The target is a bacterial 3'-5' exoribonuclease Rv2179c-like domain-containing protein.

Target sequence: MKNQIKIVLDTEFTSLTQDAQLLSLALVAETGEKFYAEFNDYNPNSINKWVQENVIEHFEMNDVKGCVRVEDNTIKYKTDKERIVFYLTKWLQQFDEIQMWADVPHYDWVLFCELFGGSMNMPSNVHYMCLDLATLLLANGIDYRIERISLLDENEIPENYNAHNALSDAELTLVLLKKYSHDTKTT

Starting minibinder sequence: RNHPPGGPLTEADMKLQDALVDAIIEAQKQHRRVTWNTPPSDPEGQARRAALDEKKRQLRAAIPELQA

Modelled complex:
């Protein structure tokens, strides 16, 4: 039996430029397993006021400099990049084949691949193409620019949704992916 | 096991943390495989998933809470 699993990626990072630094990372598998990480080794002098107020303030582990926490099916890390890549690699290896998704993944995907030294160095079960929620919406006849939360009824929105938190945003993206996918078989 | 409160994790603490995380990931993998290979109504599958959930809870409780 071959099982390809959809996993949603989301990140927070410092800027929409090639010198962006990852601040946090989330992966949410359609089967319920979740990985969440906050990097503790970014350059604090590169954080502008908007990022401080709108991204860092929405972090879950600001009370400590480092930790590993497990909440339900979510494994959460606050540590340096090297340790995050170590745990991320182990977490990804639990799956046979991964179909990666994100909402407008252009910076997210490049930054994610750079954790491994580029897309050619990714774990073998991760395809080098990341699929885009925006394109799925367009294929469903939906304006790809629409505010994502407007596509969900109140009871479909994840509880305690926290915009600009990578885990929360990845969970919202997965709900939308499931709502608008036309897969008739999952094996 | 003895290390100062609030100090950095020892090499032994780091190895224990890594081993516990590995075991949690393996339990997640096994839980998913039971779901794929048994009907939801199968009582043996239900019992196996419950045992894996308890194992994950015990592993979570063992993770060191020591921070740098």
């Amino acid at each position: 039996m071959k099982n390809q699993i959809k996993i949603v990626l989301d990140t927070e990072f410092t800027s929409l430029t090639q010198d962006a630094q990852l601040l946090s990372l989330a992966l949410v598998a359609e089967t319920g397993e979740k990985f969440y990480a906050e990097f503790n080794d970014y350059n604090p002098n590169s954080i502008n006021k908007w990022v401080q107020e709108n991204v860092i303030e929405h972090f879950e582990m600001n009370d400590v400099k480092g930790c590993v926490r497990v909440e339900d099916n979510t494994i959460k890390y606050k540590t340096d990049k090297e340790r995050i890549v170590f745990y991320l690699t182990k977490w990804l290896q639990q799956f046979d084949e991964i179909q990666m998704w994100a909402d407008v993944p252009h910076y997210d995907w490049v930054l994610f691949c750079e954790l491994f030294g580029g897309s050619m160095n990714m774990p073998s079960n991760v395809h080098y193409m990341c699929l885009d929620l925006a394109t799925l919406l367009l294929a469903n006849g939906i304006d790809y620019r629409i505010e994502r939360i407007s596509l969900l009824d109140e009871n479909e929105i994840p509880e305690n949704y926290n915009a600009h938190n990578a885990l929360s945003d990845a969970e919202l993206t997965l709900v939308l992916l499931k709502k608008y996918s036309h897969d008739t078989k999952t094996t | 096991r003895n290390h100062p409160p609030g100090g950095p994790l020892t090499e032994a603490d780091m190895k224990l943390q890594d081993a516990l995380v590995d075991a949690i990931i393996e339990a997640q993998k096994q839980h998913r495989r039971v779901t794929w290979n048994t009907p939801p109504s199968d009582p043996e599958g239900q019992a196996r998933r419950a045992a894996l959930d308890e194992k994950k809870r015990q592993l979570r409780a063992a993770i060191p809470e020591l921070q740098a």

Every structure and outcome here is a computer prediction, and nothing has been measured in the lab.

Trial 1 applies I25R+W36L+R60W to the starting binder, the first incumbent. Its Ile25 rests on target Ile75, Trp91 and Gln94, its Trp36 on target Met1, Asn3 and Ile5, and its Arg60 touches target Val70 and hydrogen-bonds to that residue's backbone. Predicted affinity is far lower, and the incumbent stays. The model cannot place the variant reliably, perhaps partly because a charge is unwelcome beside the target's nonpolar Ile75 and Trp91.

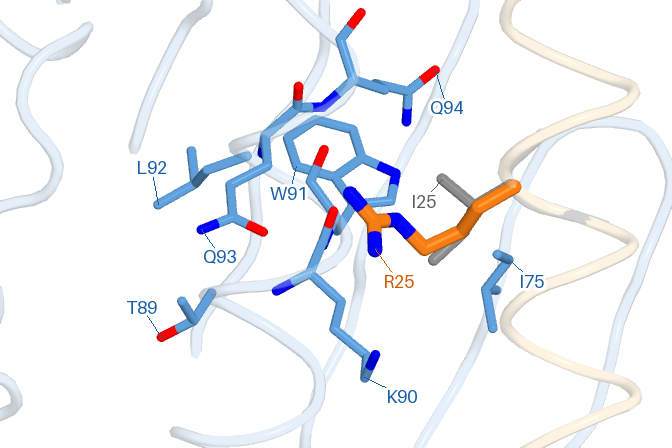
I25R overlaid on the earlier pose, with the old side chain gray, the new one orange, and target residues including Ile75, Trp91 and Gln94 blue. Each close-up shows one of several predicted models, with close polar atoms joined by dashes; the description keeps to bonds found in a majority of the models.

Trial 2 is I25V+R32M+R60L. Along with binder Ile25 and Arg60, it replaces Arg32, which touches target Ile5, Thr31 and Phe95, forms a salt bridge with Glu33 and hydrogen-bonds to Gln94. The calculation strongly disfavors the set, and it is dropped. No dependable pose emerges. Methionine and leucine cannot reproduce the arginines' polar bonds, which may contribute.

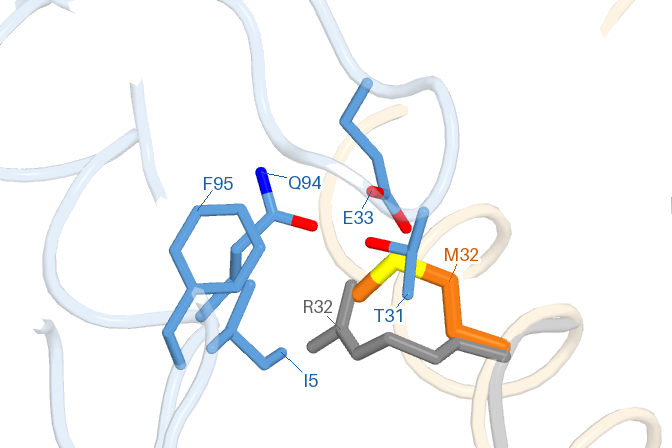
R32M overlaid on the earlier pose, with target Ile5, Thr31, Glu33, Gln94 and Phe95.

Trial 3 makes D22W+Q28F+K56Y. Binder Asp22 pairs with target Lys90, binder Gln28 lies against target Glu33 and hydrogen-bonds to Gln94 and the Asn73 backbone, and binder Lys56 also bonds to Asn73. The variant is less likely to bind, by the model, and is set aside. Its placement is uncertain, but the large rings may crowd the interface while removing polar links.

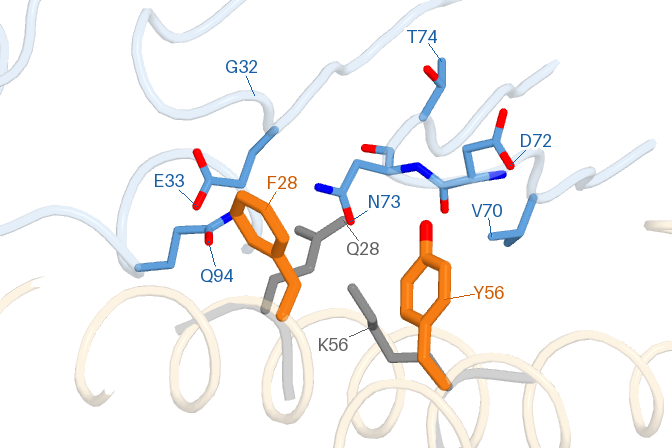
Q28F and K56Y overlaid on the earlier pose, near target Glu33, Asn73 and Gln94.

In trial 4, Q17Y+I63F, binder Gln17 starts against target Val68 with a hydrogen bond to Tyr87, while binder Ile63 grazes target Val68 and Val70. The pair is predicted to weaken binding and is not kept. Added bulk against this target strand is a possible cause, though there is no trustworthy pose to confirm it.

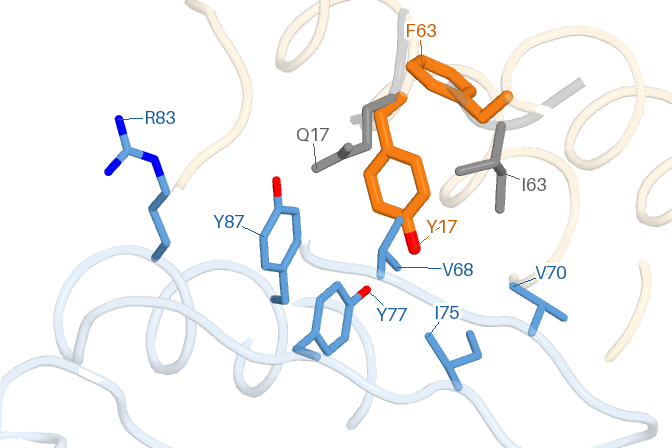
Q17Y and I63F with target Val68, Val70 and Tyr87.

Trial 5, Q17A+W36Q, shortens binder Gln17, the partner of target Val68 and Tyr87, and takes the binder's Trp36 ring off target Met1, Asn3 and Ile5. Predicted affinity is about the same, so the incumbent remains. Ala17 still meets Val68, while Gln36 has no lasting contact. The binder loses its Gln28 bond to target Gln94 and its Arg33 salt bridge to target Asp96, but its Leu9, Met14 and Ile63 now reach target Cys67, Tyr87 and Arg69, respectively. Gains and losses may cancel.

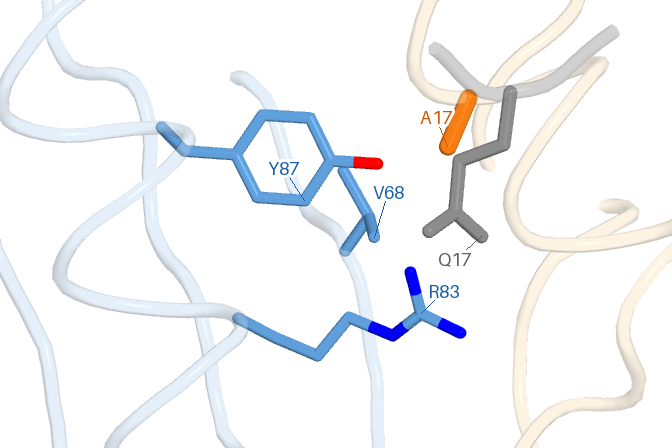
Q17A with target Val68, Arg83 and Tyr87.

Trial 6 is Q28F+R32T+Q67H. Binder Gln28 and Arg32 both engage target Glu33 and Gln94, whereas binder Gln67 has no regular partner. The set is expected to reduce affinity greatly and is discarded. The model settles on no pose, plausibly because the polar network around Glu33 and Gln94 is dismantled.

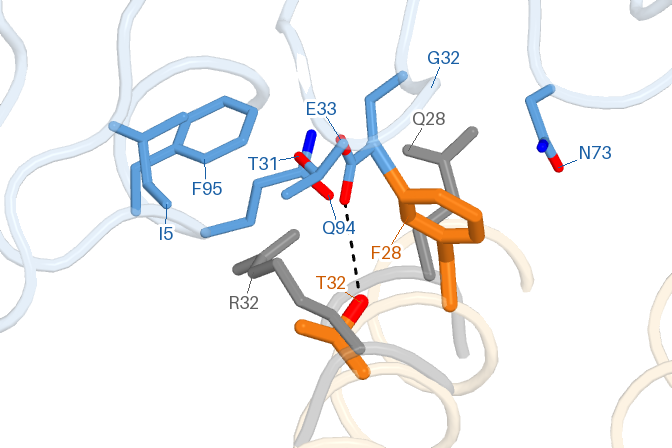
R32T and Q28F with target Glu33, Asn73, Gln94 and Phe95.

Trial 7 makes D18M+W36T. Binder Asp18 forms a salt bridge with target Arg83 and a hydrogen bond with Tyr87, and binder Trp36 covers the target's N-terminal residues. This variant is far less likely to bind, by the model, leaving the incumbent in place. Its contacts cannot be read with confidence. Since trial 5 gives up Trp36 at no net cost, suspicion falls more on losing Asp18.

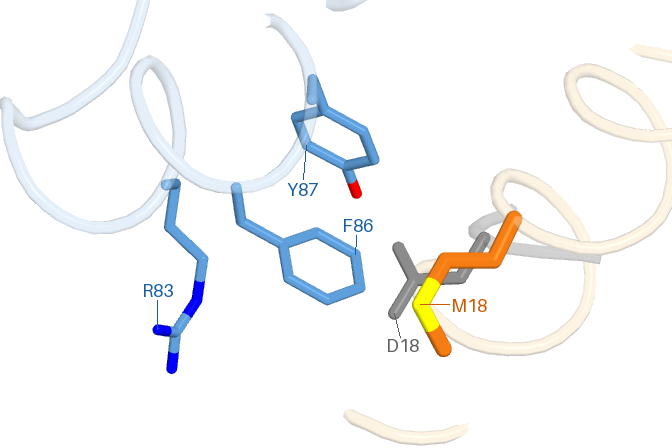
D18M with target Arg83, Phe86 and Tyr87.

In trial 8, Q28S+R60Y+A68E, binder Gln28 and Arg60 begin bonded to the target backbone at Asn73 and Val70, respectively, and binder Ala68 just brushes target Lys65. Predicted affinity is much lower, and nothing is retained. No reliable complex is found. Serine is probably too short, and tyrosine too differently shaped, to preserve those bonds.

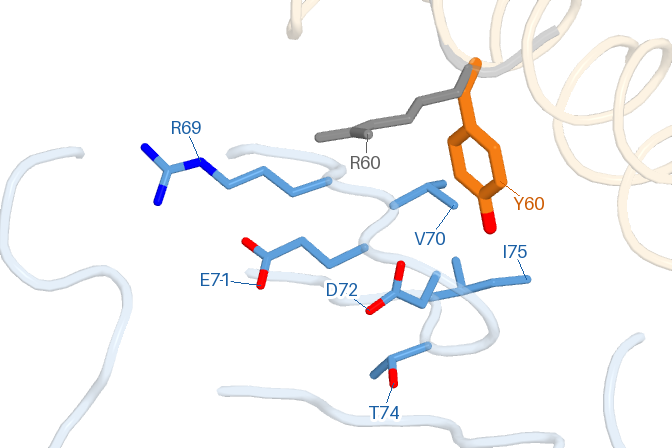
R60Y overlaid on the earlier pose, with target Val70, Glu71 and Asp72.

Trial 9, D18G+R32N+A68L, replaces the binder's salt-bridge partners for target Arg83 and Glu33, plus its terminal alanine near target Lys65. It is heavily disfavored by the calculation and dropped. The pose is unresolved. Losing both charge pairs is a likely factor, and glycine may also loosen the binder's first helix.

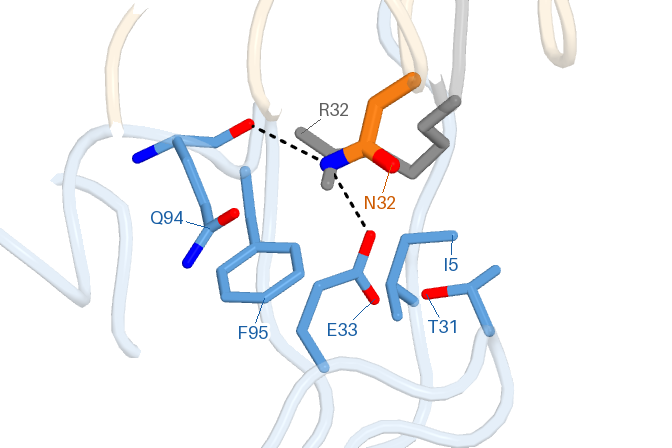
R32N with target Ile5, Thr31, Glu33, Gln94 and Phe95.

Trial 10 is Q17S+Q28F, changing the binder glutamines that hydrogen-bond to target Tyr87 and to target Asn73 and Gln94. The pair is predicted to weaken binding sharply, so the incumbent stands. The model offers no firm placement. All three variants containing Q28F fare poorly, suggesting that a nonpolar ring is ill suited to this polar site, although none isolates it.

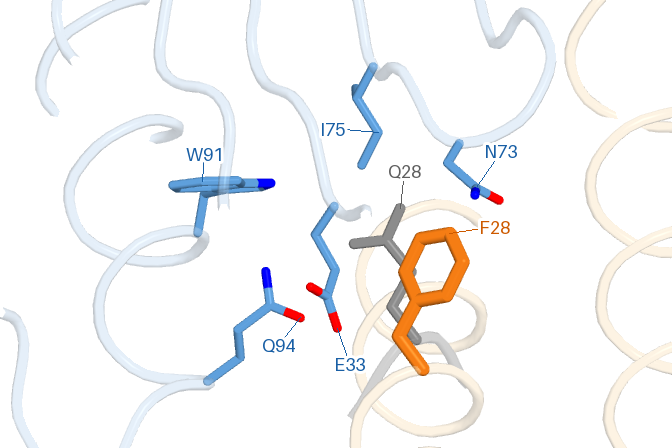
Q28F with target Glu33, Asn73, Ile75, Trp91 and Gln94.

Trial 11 makes I24K+Q67V. Binder Ile24 sits against target Val70, and binder Gln67 makes no sustained contact. Predicted affinity is far lower, and the pair is discarded. Without a credible pose the cause is an inference, but lysine would put a charge into a hydrophobic contact with Val70.

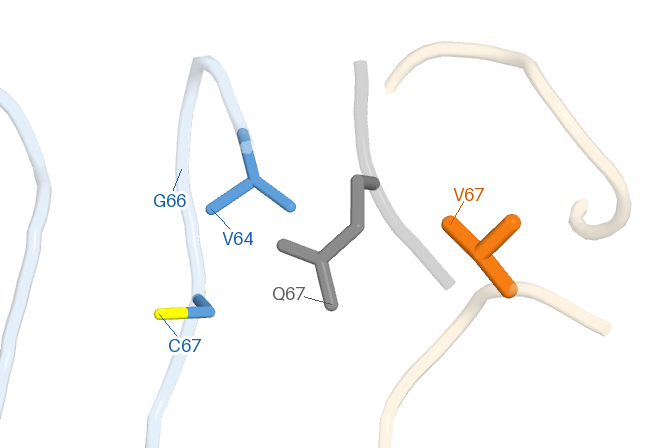
Q67V overlaid on the earlier pose, with target Val64, Gly66 and Cys67.

In trial 12, M14W+K29Q+Q67Y, binder Met14 starts against target Arg83 and binder Lys29 against target Gln94, with binder Gln67 unengaged. The set is expected to reduce affinity and is not kept. Trp14 still meets Arg83, Gln29 touches Gln94 and adds a hydrogen bond to its backbone, and Tyr67 stays free. Binder Arg33 loses its salt bridge to target Asp96, but that also happens in trial 5, so the contacts do not fully explain the decline.

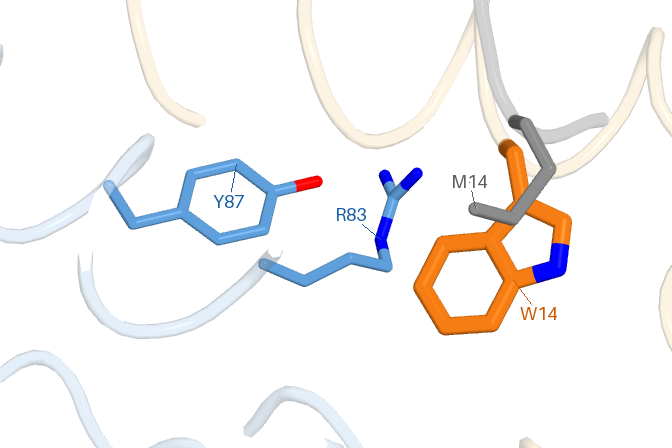
M14W with target Arg83 and Tyr87.

Trial 13 is W36Q+K55L. Binder Trp36 lies on target Met1, Asn3 and Ile5, while Lys55, in the binder's second helix, has no stable target contact. The calculation favors the pair, and it becomes the incumbent. Gln36 only skims Ile5 and Leu55 finds no partner, so the contacts do not account for the gain. Trial 5 includes W36Q without a gain, hinting at a role for Leu55, perhaps in helix stability, but Q17A confounds that comparison.

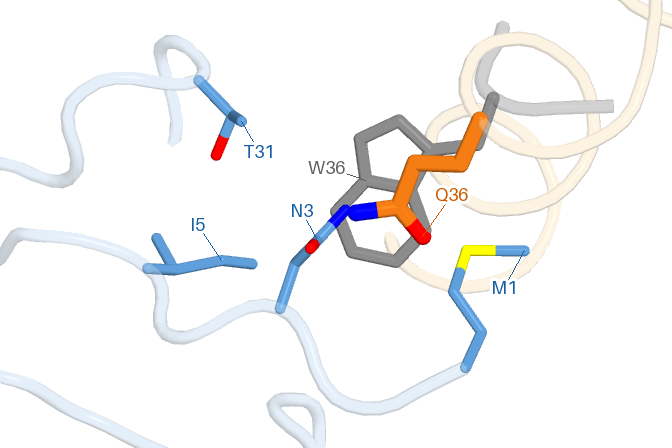
W36Q with target Met1, Asn3, Ile5 and Thr31.

Trial 14 adds K15A+I25M+P39A. Of these binder residues, only Ile25 consistently touches the target, at Ile75, Trp91 and Gln94. Predicted affinity is higher, and all three substitutions carry forward. Met25 lies against target Ile75, Lys90 and Trp91, and binder Gln67 reaches target Gly66. Binder Lys29 leaves Gln94, and binder Asp22 keeps only its salt bridge to Lys90. Flexible methionine may fit this patch better than branched isoleucine, though the alanines could also contribute.

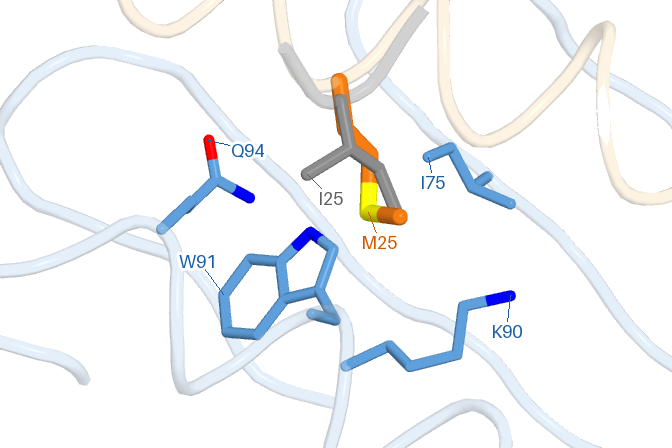
I25M with target Ile75, Lys90, Trp91 and Gln94.

Trial 15, D18Y+M25Y, replaces binder Asp18, which touches and hydrogen-bonds to target Tyr87, and the new methionine on target Ile75, Lys90 and Trp91. By the model, the variant is much less likely to bind, and the incumbent is unchanged. No convincing pose appears. The rigid rings may not fit, and this is the third unfavorable set to remove Asp18.

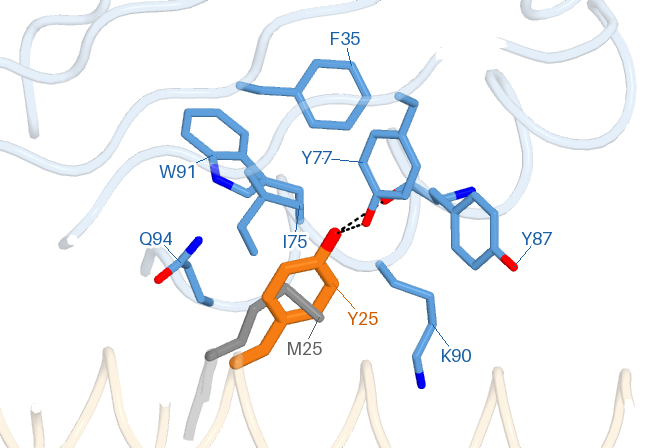
M25Y with target Ile75, Tyr87, Lys90 and Trp91.

Trial 16 makes H3R+A47E+A61E, at one loop position and two second-helix positions of the binder, all without persistent target contacts. The set is disfavored by the calculation and dropped. The new side chains also make none, and binder Gln67 slips off target Gly66. That explains little, so an indirect effect of the altered charges is possible.

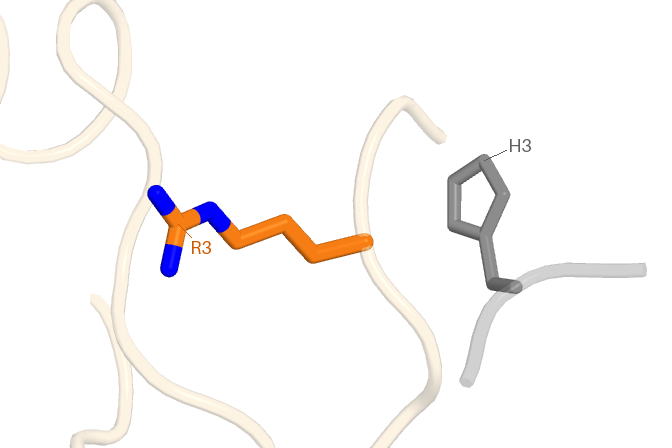
H3R with the old binder overlaid on the new pose and no target residue near enough to draw.

Trial 17 is L20M+R33H. Binder Leu20 has no regular target partner, and binder Arg33 forms a salt bridge with target Asp96. The pair is predicted to weaken binding greatly and is set aside. Neither new residue holds on to the target, and binder Gln67 loses both target Gly66 and a hydrogen bond to the Val68 backbone. Shorter, mostly neutral histidine probably cannot replace arginine here, yet trial 5 loses the same bridge at no net cost, leaving the size of the drop partly unexplained.

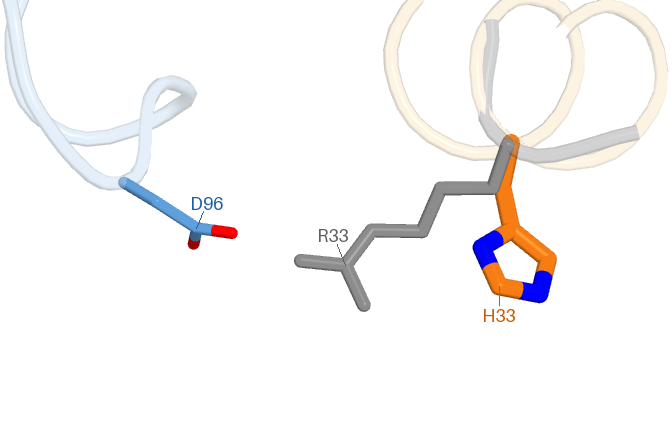
R33H with target Asp96.

In trial 18, D22F+A61Q, binder Asp22 begins in a salt bridge with target Lys90, and binder Ala61 has no lasting contact. Predicted affinity is far higher, and the variant becomes the incumbent. Phe22 lies against target Phe86, Tyr87 and Lys90, while Gln61 stays unengaged. Binder Gln28 regains its hydrogen bond to target Gln94, binder Lys29 returns to that residue, and binder Ile63 meets target Val70. Aromatic packing on the target helix probably outweighs the lost charge pair, although D22F is not tested alone. The tryptophan in trial 3 may be too large, or its benefit may be masked by the accompanying substitutions.

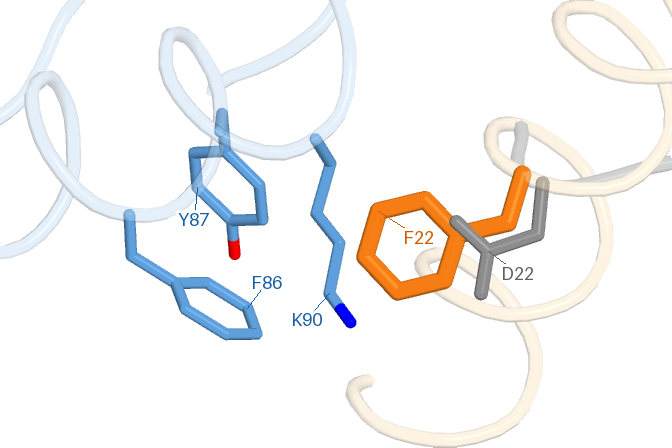
D22F with target Phe86, Tyr87 and Lys90.

The best design overall is that of trial 18, carrying K15A+D22F+I25M+W36Q+P39A+K55L+A61Q. Its interface is confidently modelled, and its predicted affinity is far above that of the start.

Final sequence: RNHPPGGPLTEADMALQDALVFAIMEAQKQHRRVTQNTAPSDPEGQARRAALDELKRQLRQAIPELQA

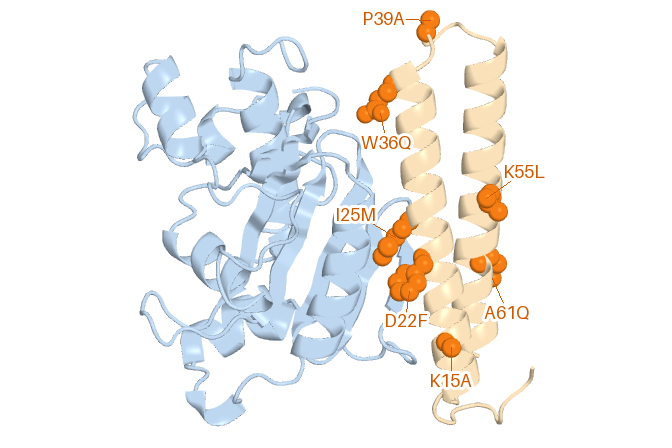
The whole final complex, with the target pale blue, the binder pale orange and side chains that differ from the start as orange spheres.

Against this target, the predictions favor a binder helix with a hydrophobic center. That means phenylalanine at position 22 for target Phe86, Tyr87 and Lys90, methionine at 25 for target Ile75, Lys90 and Trp91, and aliphatic Val21 and Ile24 for the target's strand residues Val68, Val70 and Ile75.

Around that center they favor keeping the binder's polar anchors: Asp18 for target Tyr87, Gln28 for target Asn73 and Gln94, Arg32 for target Glu33 and Gln94, and Arg33 for target Asp96. From the binder's second helix, Lys56 bonds to target Asn73, and Arg60 meets target Val70 and Asp72. Binder Trp36 appears dispensable.

The predictions disfavor sets that strip those anchors, put a positive charge at binder position 24 or 25, or place an aromatic ring at 18, 25, 28 or 60. Because every trial combines substitutions, each of these preferences remains an inference.